Interviewer: What is the target?

Designer: A thioesterase domain-containing protein from Acinetobacter rudis, possibly just one domain of it. The site spans helix, strand and loop residues. Structures and binding effects here are model predictions, so experiments might show something different.

Interviewer: The target sequence is: MFDLKQLPPIHYFLHGHELNWDTKTRVLKVNYVATQAMCNPRGHIEGGMLCAMLDDTMGILAALNQAERPATTVNLHMDFYRPCQIGVVHCIASFRKEGRKILNLHSEAWQDEKMIASVDAAFLLL

The starting binder, a nanobody numbered sequentially along its chain, is: QVQLVESGGGLVQAGGSLRLSCAASGFTFRIPTMHWYRQAPGKEREWVAAIIAEDDSTHYADSVKGRFTISRDNAKNTVYLQMNSLKPEDTAVYYCNVLAVDPEGTYTQYWGQGTQVTVSA

Modelled complex:
């Protein structure tokens, strides 16, 4: 059974520091800190690092599926809307569909009350 | 063996100040990224602030920005939280937290025992 008290090392590498699981709405919120080490040479946070934050958030949500089965990422499609700045990044994820074999998830990254990116993803129940 | 000990809590009137300390031991080089969390009675634990090991940058929850300052003294292996303009809503047990490698090579979170801060109206 998935244990929210011991998240994988990637969560902590990304400075994940606050997790809220709303069992009524089935929405997961996770906050991270984007740091200078995550920047490209031009001082913007690498899109891949932001994607890692959203993939971590969605991976945690996928593990909270109603069948209580392990899940693994099949695909991710990410859209970038605004540059990610150094500082706190607010990630939110929800299910679009909890199928028998496939979970369809949606997630969003927010900074300064503006959406900076979104991801649609599919996870396979193992 | 990693150990974290918080101190500096107490009772203070609204508008007052306190300085919390988190003394860290069991590290041989530098203190890793350190976080402060707090937990009010009947509420979930919430994140307050962090100081990043790599670049000493500081980051704060919106509820404390401008009032709290996190800092670090690597020579003393100690992290501080200066809390100014305290409000009754800041009443909580304050915990420091680090992620470090345990003796078996696994990344593990370590927590202190906490220090009580009580802000009276």
């Amino acid at each position: 059974m998935f244990d929210l008290k011991q998240l994988p090392p990637i969560h902590y590498f990304l400075h994940g520091h606050e997790l809220n699981w709303d069992t009524k709405t089935r929405v997961l919120k996770v906050n991270y800190v984007a740091t200078q080490a995550m920047c490209n040479p031009r001082g913007h946070i690498e899109g891949g690092m932001l994607c890692a934050m959203l993939d971590d958030t969605m991976g945690i949500l996928a593990a909270l599926n109603q069948a209580e089965r392990p899940a693994t990422t099949v695909n991710l499609h990410m859209d970038f809307y605004r540059p990610c700045q150094i500082g706190v990044v607010h990630c939110i994820a929800s299910f679009r569909k909890e199928g028998r074999k496939i979970l369809n998830l949606h997630s969003e990254a927010w900074q300064d009350e503006k959406m900076i990116a979104s991801v649609d993803a599919a996870f396979l129940l193992l | 063996q990693v150990q974290l000990v918080e101190s500096g809590g107490g009772l203070v009137q609204a508008g007052g100040s306190l300085r919390l300390s988190c003394a860290a031991s069991g590290f041989t080089f530098r203190i890793p990224t350190m976080h402060w969390y707090r937990q009010a009675p009947g509420k979930e634990r919430e994140w307050v602030a962090a100081i990043i090991a790599e670049d000493d940058s500081t980051h704060y929850a919106d509820s404390v920005k401008g009032r709290f300052t996190i800092s670090r003294d690597n020579a003393k292996n100690t992290v501080y939280l200066q809390m100014n303009s305290l409000k009754p809503e800041d009443t909580a047990v304050y915990y420091c937290n680090v992620l470090a490698v345990d003796p078996e090579g696994t990344y593990t979170q370590y927590w202190g025992q906490g220090t009580q801060v009580t802000v009276s109206a």

How do they meet?

Designer: The binder's CDR1 and CDR2 loops lie around target His15, and CDR3 meets target Pro9 and Tyr12. Framework Tyr37 and Trp47 hydrogen-bond to target His17 and Glu18. Each variant is compared with the best design so far, the incumbent.

Interviewer: Take I52M with L99F. In CDR2, Ile52 touches target His15 and Thr35; in CDR3, Leu99 touches target Tyr12. Does the pair hurt or help?

Designer: It hurts predicted binding badly. No reliable pose emerges, so contacts can't explain why.

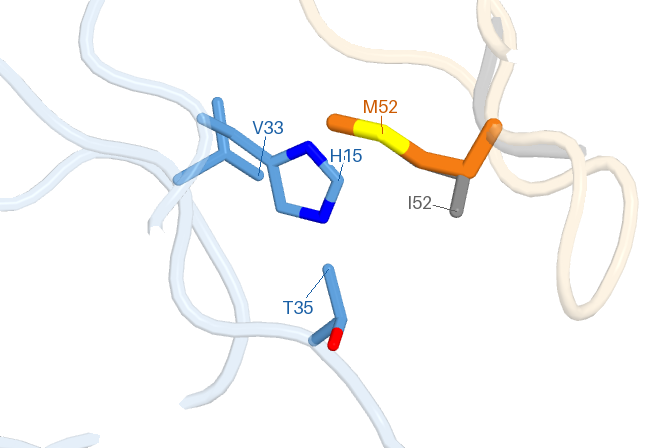
I52M overlaid on the incumbent's pose near target His15, Val33 and Thr35, with the old side chain gray, the new orange and target residues blue. The close-ups each come from a single predicted structure, whose polar contacts are dashed; a bond that most other predictions lack is treated as absent in the text.

Interviewer: T33V changes a CDR1 residue resting on target His15, and L99E puts a charge where leucine meets target Tyr12. True or false: binding stays about equal?

Designer: False; it is predicted to be far worse, with the placement uncertain. A carboxylate may resent being buried against that ring.

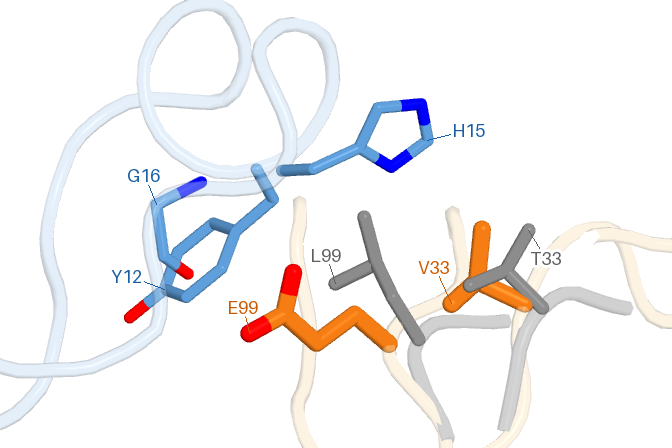
L99E and T33V overlaid on the incumbent's pose near target Tyr12 and His15.

Interviewer: T33E again alters the neighbor of target His15, while Y107F removes a hydroxyl from the CDR3 ring on target Pro9. Affinity-enhancing, reducing or neutral?

Designer: Strongly enhancing in the prediction, and both swaps enter the incumbent. Glu33 hydrogen-bonds to target His15, and Phe107 covers target Pro9 and Tyr12. Binder Glu44 gains a bond to target Asn20, while Gln109 loses its bond to target Tyr12. A polar partner for histidine and better ring packing could both contribute.

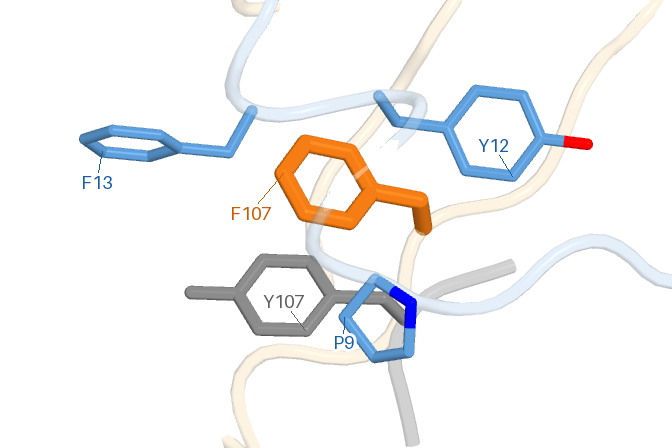
Y107F beside target Pro9, Tyr12 and Phe13.

Interviewer: E33V removes that bond to target His15, F107Y restores the hydroxyl near target Pro9, and Q109Y enlarges a CDR3 residue grazing target Tyr12. Weaker or stronger?

Designer: Much weaker, the model suggests, with no settled pose. Undoing both recent changes may be the cause.

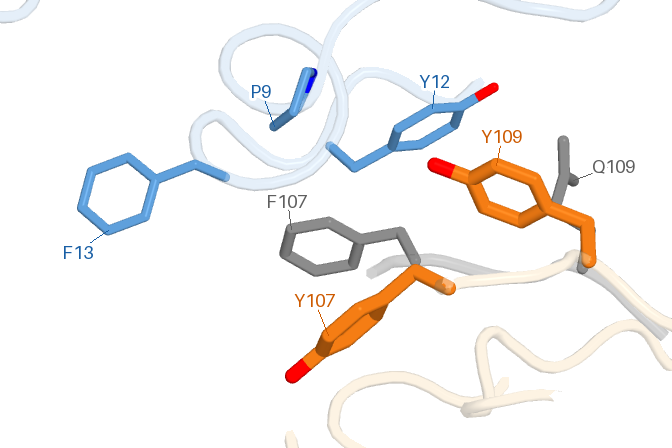
F107Y and Q109Y overlaid on the incumbent's pose near target Pro9 and Tyr12.

Interviewer: H35Q replaces a CDR1 ring against target His17; L99I and F107L alter two contacts with target Tyr12. True or false: this costs binding?

Designer: True, a large predicted loss. The binder can't be placed reliably; perhaps it misses the two flat rings.

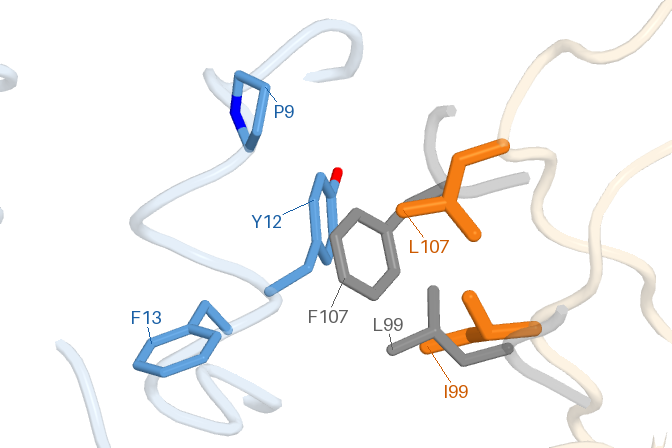
F107L and L99I overlaid on the incumbent's pose near target Pro9 and Tyr12.

Interviewer: E33D shortens the partner of target His15, and L99R and F107R replace greasy contacts with target Tyr12. Help or harm?

Designer: Considerable predicted harm. Yet Asp33 keeps the bond, both arginines touch target Tyr12, and Arg99 bonds to target Gly16's backbone. Binder Glu44 loses target Asn20. Burying two positive charges may cost more than the new contacts repay.

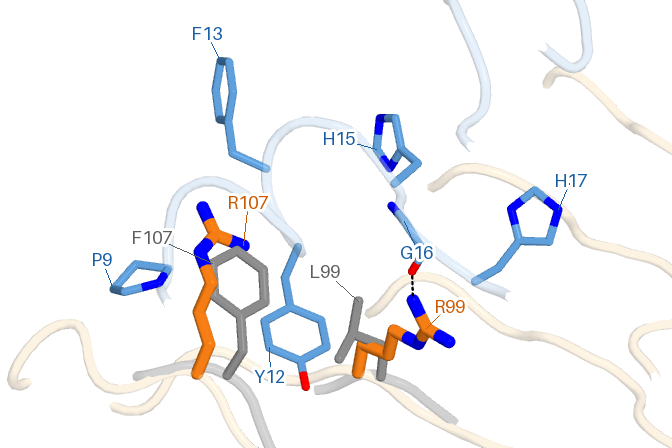
F107R and L99R among target Pro9, Tyr12, Phe13, Gly16 and His17.

Interviewer: D55S changes a CDR2 residue skimming target Thr35 and Gln36; F107V shrinks the cover over target Pro9 and Tyr12. I claim equal binding.

Designer: False; computed binding is far worse, without a trustworthy pose. Lost ring surface is one possible reason.

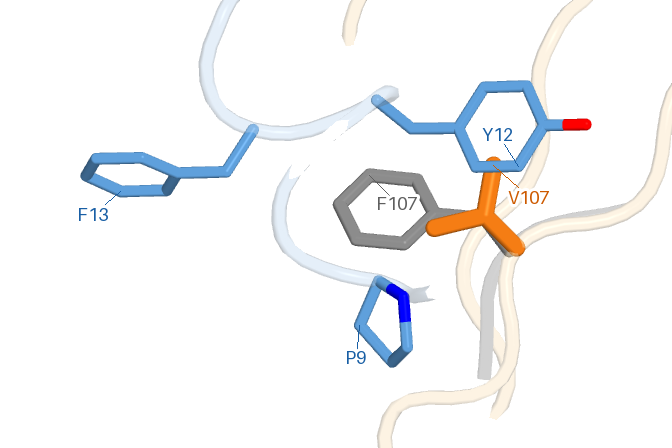
F107V overlaid on the incumbent's pose near target Pro9 and Tyr12.

Interviewer: H59S trims the CDR2 ring on target Val33, and L99D changes the leucine on target Tyr12. How do you classify it?

Designer: Sharply affinity-reducing, as modelled. The pose is unresolved, but both swaps plausibly give up useful packing.

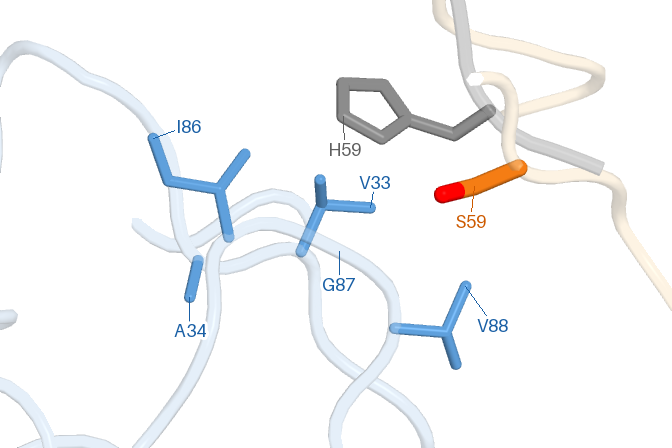
H59S near target Val33, Ile86 and Val88.

Interviewer: E54N neutralizes a CDR2 residue brushing target His15, Thr35 and Ala37; F107W enlarges the ring on target Pro9 and Tyr12. A stronger or weaker partner?

Designer: A far weaker one, by prediction. Trp107 keeps both contacts, but the binder shifts, Asn54 holds nothing steadily, and Glu44 loses target Asn20. Either the bulk or the missing charge might be responsible.

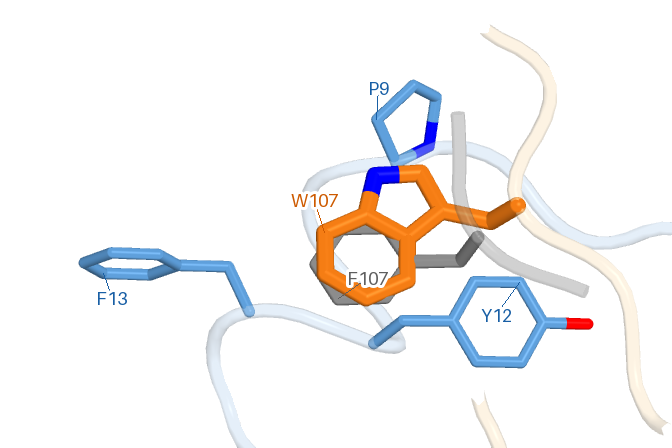
F107W beside target Pro9, Tyr12 and Phe13.

Interviewer: I52E puts an acid where isoleucine meets target His15 and Thr35, with F107Y and Q109Y at residues bordering target Tyr12. Is binding lost?

Designer: Yes, heavily, in the model, and no dependable pose remains. This tyrosine pair has now appeared in two losing variants, so the acid can't be singled out.

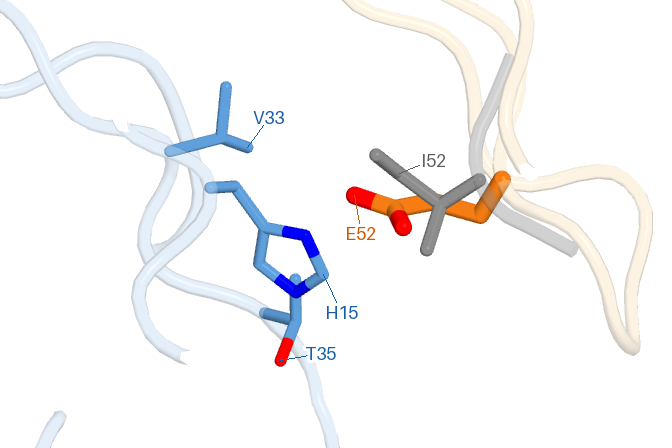
I52E overlaid on the incumbent's pose near target His15 and Thr35.

Interviewer: H35F and H59W change the rings on target His17 and Val33, and F107V shrinks the one on target Pro9 and Tyr12. Does that help or hurt?

Designer: It hurts predicted binding. Phe35 keeps target His17, Trp59 also reaches target Ile86 and Gly87, and Val107 trades target Pro9 for a backbone bond to target Leu7. Binder Tyr37's bond moves from target His17 to Glu18. These contacts don't clearly explain the loss.

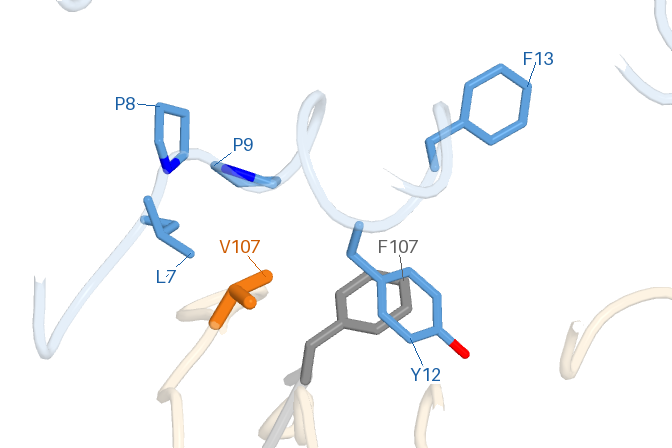
F107V near target Leu7, Pro9 and Tyr12.

Interviewer: E33Q uncharges the partner of target His15, and H35T shrinks the neighbor of target His17. About equal, true or false?

Designer: False; expected binding drops steeply, with no credible pose. Glutamine can still hydrogen-bond, so the charge or the lost ring may matter.

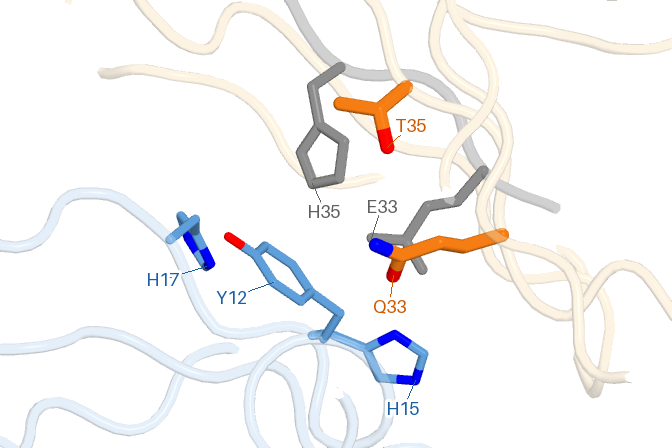
E33Q and H35T near target His15 and His17.

Interviewer: I52L reshapes the contact with target His15 and Thr35. L99N and F107H make two contacts with target Tyr12 more polar. Enhancing, reducing or neutral?

Designer: Enhancing, by prediction, and all three join the incumbent. Leu52 keeps target His15, while Glu54 now rests on target Thr35, hydrogen-bonding to it and His15. Asn99 stays on target Tyr12, and His107 covers target Pro9 and Tyr12. This patch may tolerate polar, largely uncharged groups, though no swap earns the credit alone.

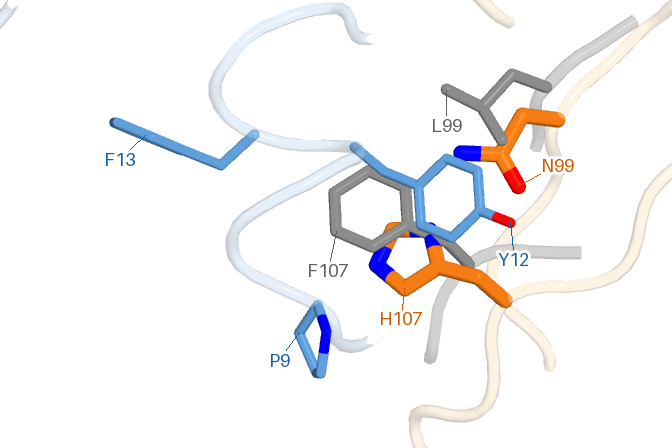
F107H and L99N beside target Pro9 and Tyr12.

Interviewer: E33D shortens the link to target His15, H59Y enlarges the ring on target Val33, and N99D charges the contact with target Tyr12. Weaker or stronger?

Designer: Predicted to be much weaker. Asp33 keeps its bond and Tyr59 spreads further, but Asp99 only grazes the target and the pose moves. Binder Tyr37, Glu44 and Glu54 each lose a hydrogen bond, and binder Asp62 nears target Asp112, probably adding repulsion.

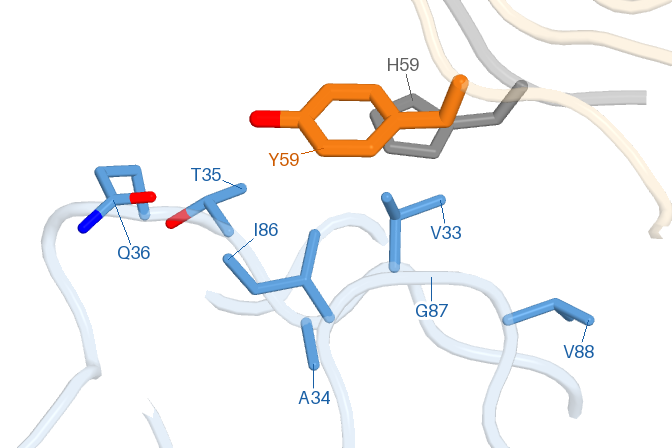
H59Y near target Val33, Thr35 and Ile86.

Interviewer: E54A removes the bonds to target His15 and Thr35, and N99L returns leucine to target Tyr12. True or false: binding suffers?

Designer: True, severely, in the prediction, and the pose is uncertain. Leu99 served in earlier incumbents, so suspicion leans toward losing Glu54.

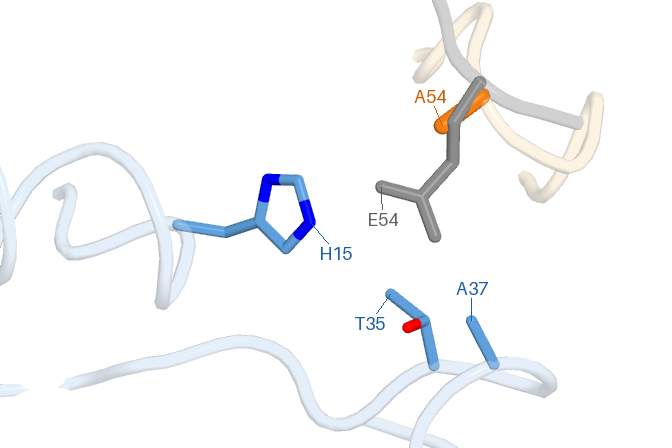
E54A overlaid on the incumbent's pose near target His15 and Thr35.

Interviewer: P32L changes a CDR1 residue without steady contact, E33A removes a bond to target His15, and Q109Y enlarges a faint contact with target Tyr12. Help or harm?

Designer: Predicted harm. Tyr109 lies against target Tyr12 and bonds to target Gly16's backbone, but Leu32 only skims target His15 and Ala33 disengages. The additions apparently don't replace the glutamate.

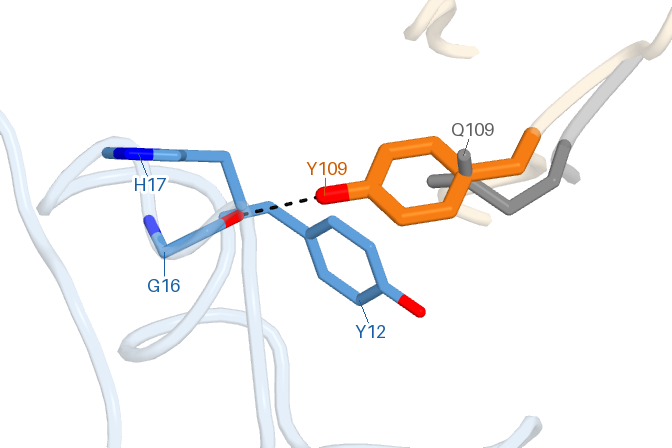
Q109Y beside target Tyr12, Gly16 and His17.

Interviewer: E54Y replaces the acid bonded to target His15 and Thr35, and H59Y changes the ring on target Val33. Is binding about equal?

Designer: No, it is modelled as worse. Tyr59 adds target Thr35, but Tyr54 finds no steady partner, and binder His35 leaves target His17. Extra packing seemingly can't offset the lost hydrogen bonds.

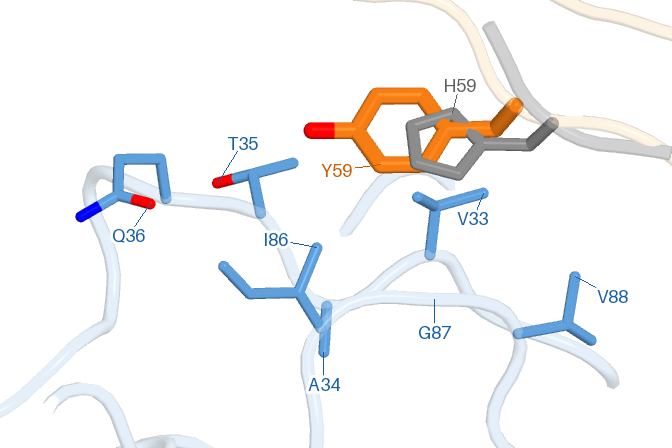
H59Y near target Val33 and Thr35.

Interviewer: Which design comes out best?

Designer: The one carrying T33E, I52L, L99N and Y107H, with a confidently modelled interface and far better predicted binding than the start.

Its sequence is: QVQLVESGGGLVQAGGSLRLSCAASGFTFRIPEMHWYRQAPGKEREWVAAILAEDDSTHYADSVKGRFTISRDNAKNTVYLQMNSLKPEDTAVYYCNVNAVDPEGTHTQYWGQGTQVTVSA

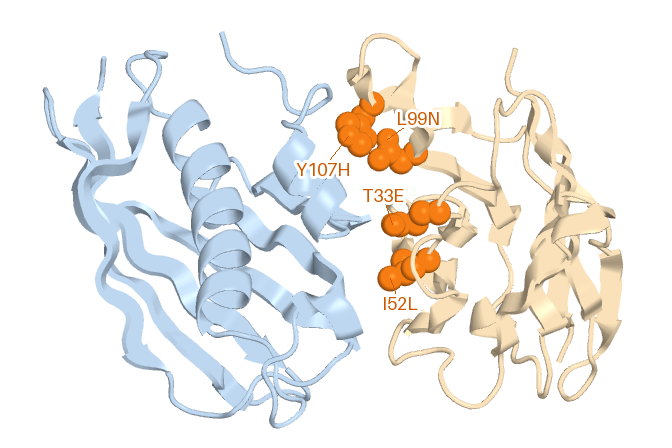
The final complex, target pale blue and binder pale orange, with side chains changed from the start as orange spheres.

Interviewer: What does this target want?

Designer: The predictions favor glutamates at binder positions 33 and 54, bonding to target His15, with Leu52 alongside. They favor a modest ring, histidine or phenylalanine, at 107 over target Pro9 and Tyr12, and uncharged asparagine or leucine at 99. Binder His35 and His59 hold target His17 and Val33, while framework Tyr37, Glu44 and Trp47 secure the strand from target His17 to Asn20.

They disfavor charges at 99, very large or non-aromatic residues at 107, and replacing either glutamate, even for extra contacts elsewhere. Every variant combines swaps, so each single-position preference remains an inference.